Editing a nanobody against CasB

The target is the putative CRISPR system CASCADE complex protein CasB from Anaerococcus, possibly a single domain of it.

Target sequence: MNKETNVYKTSKHILTYLENTKKESSTKAILAQLRNSINKDLGENIESLAFIFSMIPEDKLGTGKNLNYYEQTILTTLQLYAIYQQGVDRSVIYRNEDFPYKSLGQSLRSLRNPEDKSANKSVDLRFNSLISSPNYRMLEYRLRQIIKLLKAKSEEQVDFFSLSNDLYAYLLGDVNPIRIKWARDYYWNITR

Starting nanobody, numbered sequentially along the chain like the target: QVQLQESGGGLVQAGGSLRLSCAASGTTDDIVATGWYRQAPGKEREFVATIFLFGGTKYADSVKGRFTISRDNAKNTVYLQMNSLKPEDTAVYYCAVIEDNPDGPGLEYAYWGQGTQVTVSS

All structures and changes in binding described here are computational predictions, and none has been confirmed by measurement.

What does K58N do in the binder's CDR2? Result: it is predicted to weaken binding sharply. K58 has no steady contact with the target, yet with asparagine there the nanobody cannot be placed reliably. The contacts do not explain the loss, and the starting design remains the incumbent, the best design so far.

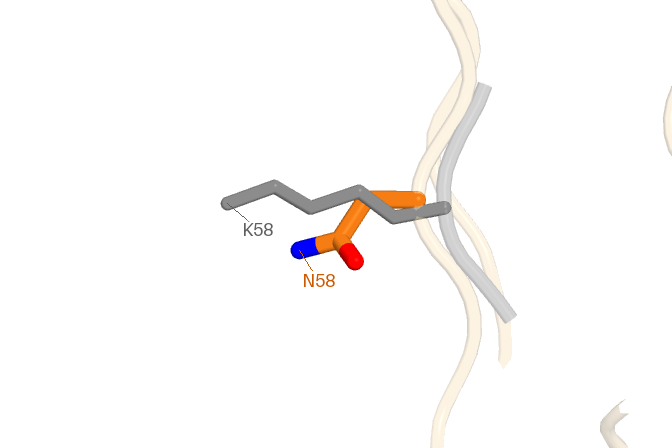
K58N has no target residue near enough to draw, and close-ups show the old side chain in gray, the new one in orange and target residues in blue. In every panel, a dashed line is a polar contact in that particular model; the description keeps to bonds found in a majority of the models.

How does F54N+G56Y, also in CDR2, fare? Result: the modelled interface deteriorates badly. In the incumbent, F54 rests against target T5, N165, Y168, A169, L172 and D174, and the backbones of both F54 and G56 hydrogen-bond to D174. The candidate has no dependable binding position. It trades a well-surrounded ring for a small polar group and adds bulk at a glycine, and either change could be responsible.

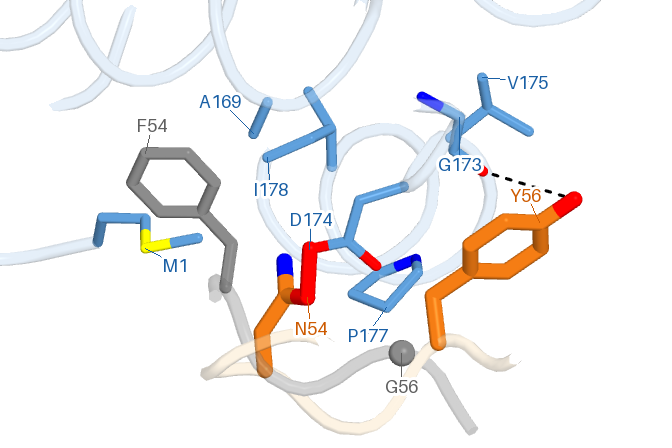
F54N+G56Y is shown with target M1, A169, G173, D174, P177 and I178.

What about G56Y alone? Result: predicted affinity is far lower. Even with F54 intact, no reliable complex forms in the model. Glycine fits tight spaces and adopts backbone angles that other residues find costly, so tyrosine may crowd the target loop around D174 or distort the backbone that bonds to it.

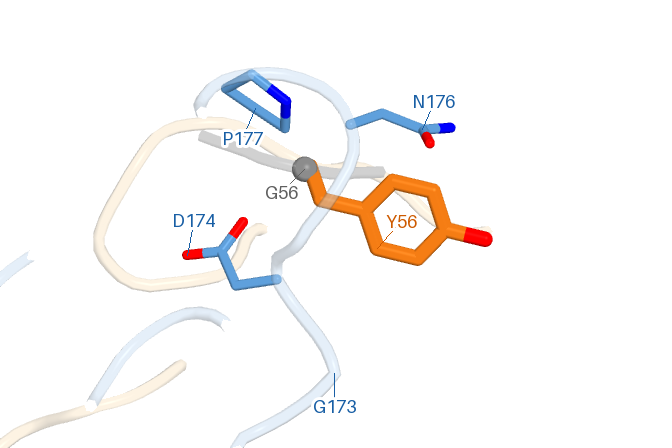
G56Y is shown beside target G173, D174, N176 and P177.

What happens with G56R+D100N, which spans CDR2 and CDR3? Result: the pair is predicted to weaken binding greatly. In the incumbent, D100 lies against target Y69 and Y168 and hydrogen-bonds to Y168. The candidate's placement is too uncertain to read new contacts. Arginine might seem a good partner for the acidic target D174, but the outcome fits the idea that position 56 needs glycine, although this pair cannot separate the edits.

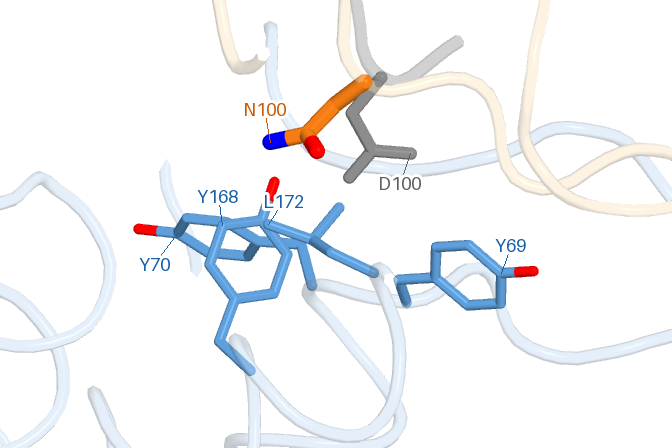
D100N, with the variant laid onto the incumbent's pose, is shown among target Y69, Y70, Y168 and L172.

How does F52K+D100E compare? Result: predicted affinity is lower. K52 keeps the contact F52 made with target D174 and adds a hydrogen bond to the backbone of target G173. E100 still bonds to target Y168 and now reaches the backbone of Y69 and Y70. In CDR1, D29 gains a salt bridge to target K9, while D30 bonds to target N6 and sits near the like-charged D59.

Meanwhile, binder L53 loses its backbone bond to D174, and F54 loses contact with Y168 and L172. The new polar contacts may not make up for a less well-seated CDR2, so the incumbent stays.

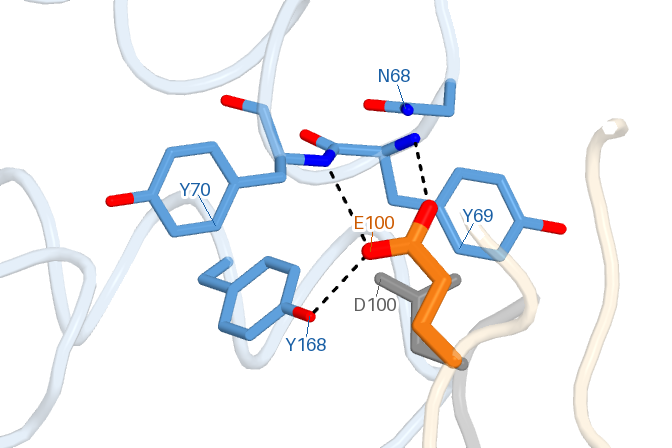
D100E is shown with target N68, Y69, Y70 and Y168.

What does D100N do by itself? Result: predicted affinity is essentially unchanged. The neutral amide gives up the hydrogen bond to target Y168 and only grazes N68, Y69, Y70 and Y168. New contacts may compensate: binder L53 meets target L172, P105 meets target N66, and D103 forms a backbone-to-backbone bond with target G64. The edit is not kept, but its neutrality points to G56R as the likely problem in G56R+D100N.

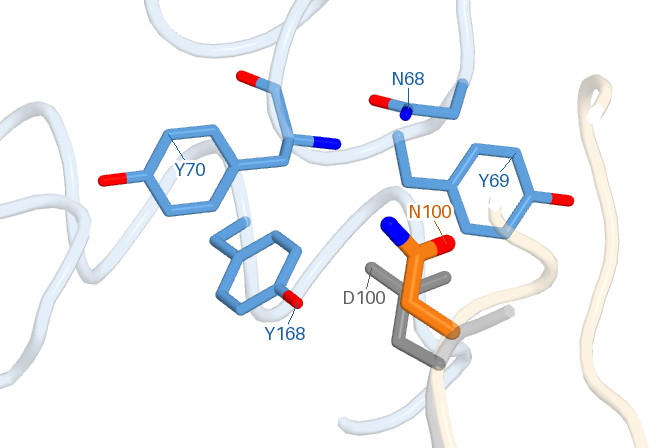
D100N is shown alongside target N68, Y69, Y70 and Y168.

What comes of D100E+G104Y, both in CDR3? Result: the modelled interface improves. Glutamate, one methylene longer than aspartate, again hydrogen-bonds to the backbone of target Y69 and Y70 while keeping the bond to Y168. Backbone NH groups are good partners for a carboxylate that can reach them. Y104 only brushes target N68, as glycine did, and binder V32 gains contact with target Y168. The contacts make E100 the more plausible contributor, but neither edit is tested alone. Both carry forward into the new incumbent.

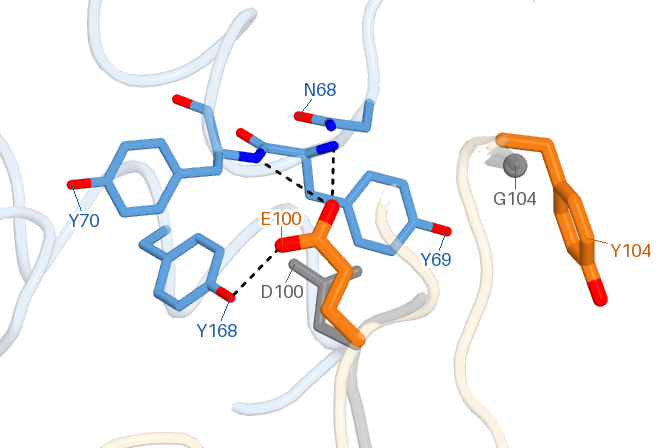
D100E+G104Y is shown with target N68, Y69, Y70 and Y168.

What does D30E do in CDR1? Result: the modelled interface is neither better nor worse. Both acids form a salt bridge with target K60, hydrogen-bond to target N6 and sit close to the negatively charged D59. The extra length appears to leave that balance of attraction and repulsion intact, and the incumbent keeps D30.

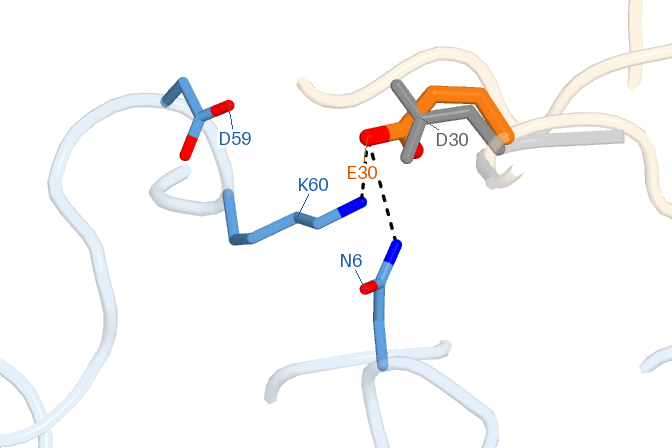
D30E is shown near target N6, D59 and K60.

How does G106T in CDR3 fare? Result: it is predicted to weaken binding. G106 lightly touches target Y69, whereas threonine makes no steady contact. Binder E100 loses both its packing and its backbone hydrogen bond with Y69, settling against target Y70 and Y168 instead, and binder N73 meets target M1. A branched residue in place of glycine may reshape the loop enough to shift E100. The edit is dropped.

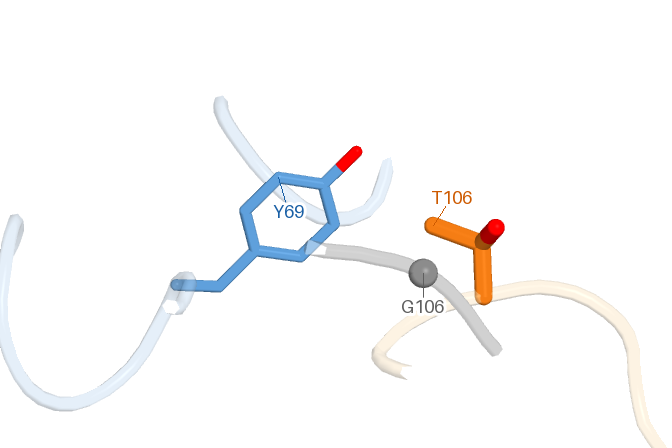
G106T is shown next to target Y69.

What follows from adding a hydroxyl with F54Y? Result: predicted affinity falls. Y54 keeps the backbone bond to target D174 and gains a hydrogen bond to target N165, but its ring leaves T5, Y168 and D174 for P177 and I178. Binder E100 also picks up target N68. Accommodating the hydroxyl seems to move the ring out of a better seat, so phenylalanine stays.

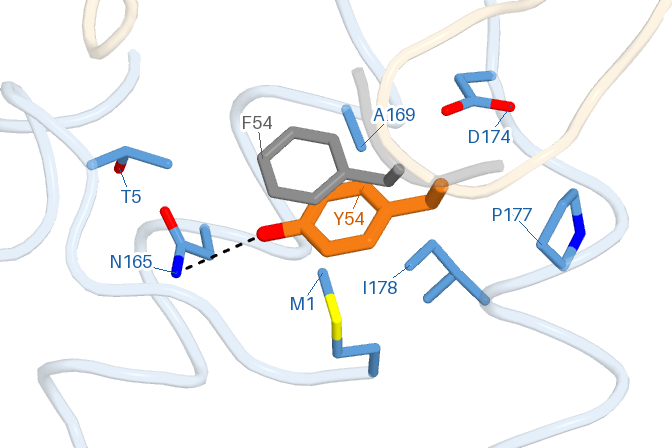
F54Y is shown among target M1, T5, N165, A169, D174, P177 and I178.

What is the effect of P105V+L107I in CDR3? Result: the modelled interface deteriorates severely. Both positions still lie against target Y69, and V105 also reaches target N66. Elsewhere, binder E100 gains packing with target Y168 while F54 loses it. These modest shifts do not account for so large a drop. Losing proline's rigidity while adding beta-branched side chains may strain the loop, and neither edit is kept.

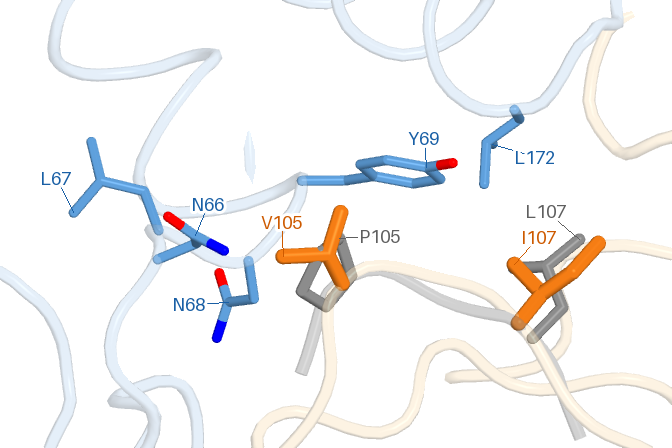
P105V+L107I is shown with target N66, L67, N68, Y69 and L172.

What about the smaller side chains of F54S+L107V? Result: predicted affinity is lower. S54 hydrogen-bonds to target D174 and touches P177 and I178, but the phenyl ring's broad contact is gone, as are the backbone bonds from binder L53 and G56 to D174. V107 has no steady hold on target Y69. Binder D29 gains contacts with target N6 and a salt bridge to K9, apparently too little to offset losses in both CDR2 and CDR3. The incumbent stands.

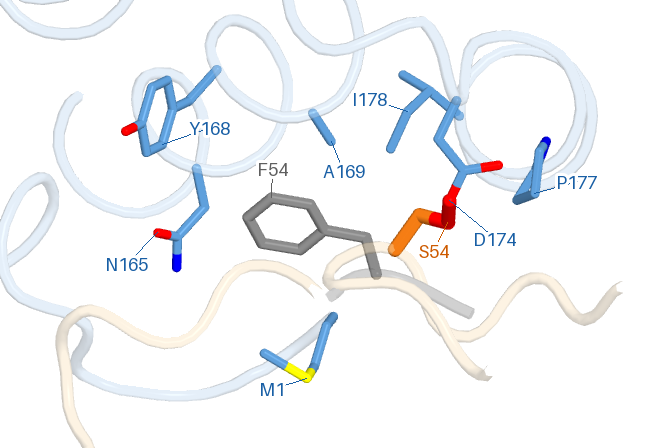
F54S is shown with target N165, Y168, A169, D174, P177 and I178.

How does D29E in CDR1 compare? Result: predicted binding holds about level. D29 makes a backbone hydrogen bond to target N6, while E29 only skims that residue. This suggests the bond contributes little, and the edit is not adopted.

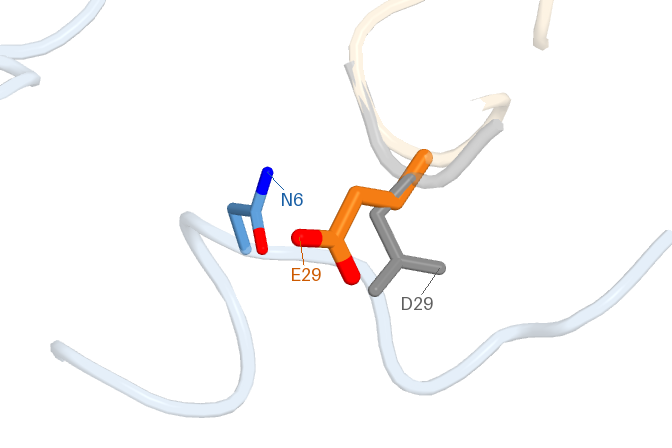
D29E is shown beside target N6.

What happens with P105F+L107I? Result: the pair is predicted to weaken binding drastically. The incumbent's P105 and L107 both rest on target Y69, but the candidate finds no trustworthy position on the target. An aromatic residue at 105 does not rescue the combination. Because both this pair and P105V+L107I remove proline and introduce isoleucine, the cause could lie at either position.

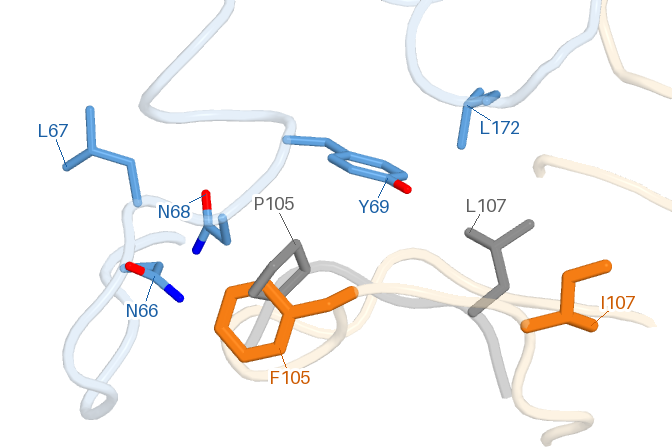
P105F+L107I is shown near target N66, L67, N68, Y69 and L172.

What does P102Y do in the same loop? Result: predicted affinity is higher. P102 contributes a backbone hydrogen bond to target N68. Tyrosine keeps that bond and lays its side chain against target K60 and Y70, although binder D103 loses its hydrogen bond to target T63. An aromatic ring suits both a neighbouring tyrosine and the hydrocarbon stem of a lysine, so the added packing probably explains the gain. This candidate becomes the incumbent.

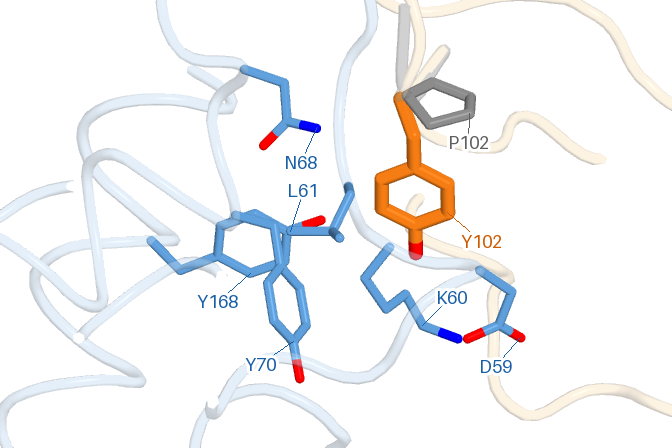
P102Y is shown among target D59, K60, L61, N68, Y70 and Y168.

How does D30E+Y104S fare? Result: it is predicted to strengthen binding. E30 keeps the salt bridge to target K60, loses the hydrogen bond to N6 and lies near the like-charged D59. Binder D29 gains a hydrogen bond to N6, and Y102 adds packing against target N68. Neither tyrosine nor serine at 104 has a steady target contact.

D30E alone was neutral in an earlier incumbent, which hints that removing an unused ring at 104 helps. The background has since changed, however, so the credit remains uncertain. Both edits carry forward.

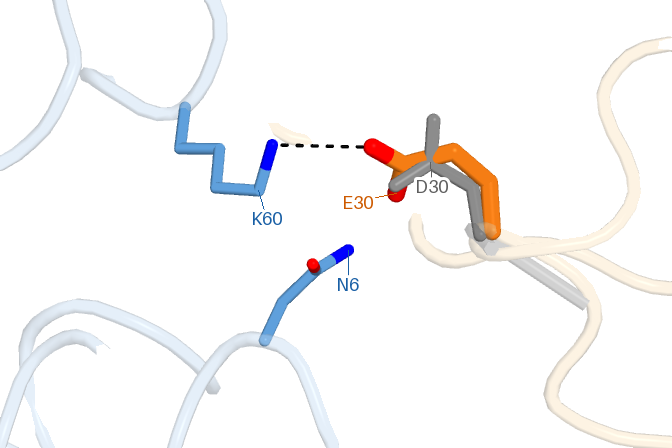
D30E is shown with target N6 and K60.

What comes of G56R+P105A? Result: predicted affinity drops steeply. G56 in the incumbent bonds to target D174 through its backbone, and P105 rests against target N66 and Y69. The candidate cannot be positioned reliably, like every other one that replaces G56, so the part played by P105A is unclear. The incumbent is retained.

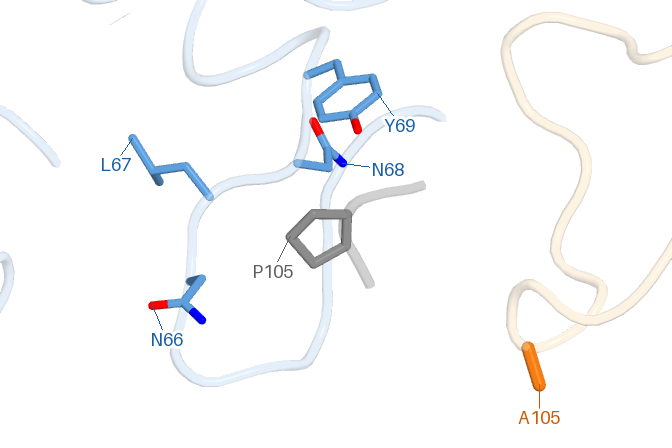
P105A, with the variant laid onto the incumbent's pose, is shown near target N66, L67, N68 and Y69.

The best design overall carries D30E+D100E+P102Y+G104S relative to the start. Its predicted affinity is far higher, and its interface is modelled with confidence.

Final sequence: QVQLQESGGGLVQAGGSLRLSCAASGTTDEIVATGWYRQAPGKEREFVATIFLFGGTKYADSVKGRFTISRDNAKNTVYLQMNSLKPEDTAVYYCAVIEENYDSPGLEYAYWGQGTQVTVSS

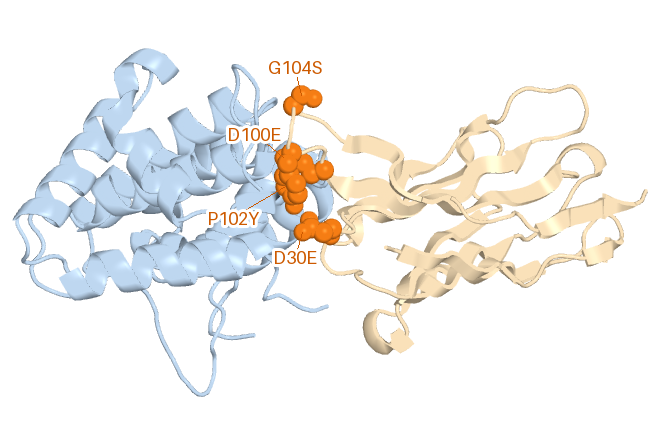
The final complex is shown with the target in pale blue, the binder in pale orange and the side chains that differ from the start as orange spheres.

For this target, the predictions favor a CDR2 that holds target D174 through the backbone of binder L53, F54 and G56, with F52 alongside. They favor phenylalanine at 54, seated against target T5, N165, Y168, A169 and L172, with binder V32 also covering Y168 and L172. In CDR3, they favor glutamate at 100 to reach the backbone of target Y69 and Y70, tyrosine at 102 against target K60, N68 and Y70, and the original P105, G106 and L107 beside Y69. Position 104 appears to need no large side chain. In CDR1, either acid at 30 pairs with target K60, and either is tolerated at 29.

The predictions argue against large side chains at 56, polar replacements at 54, threonine at 106 and changing 105 and 107 together. They also favor keeping binder K58, for reasons the contacts do not reveal. Extra hydrogen bonds or salt bridges appear to be a poor trade when they come with the loss of F54's packing or the backbone bonds to target D174.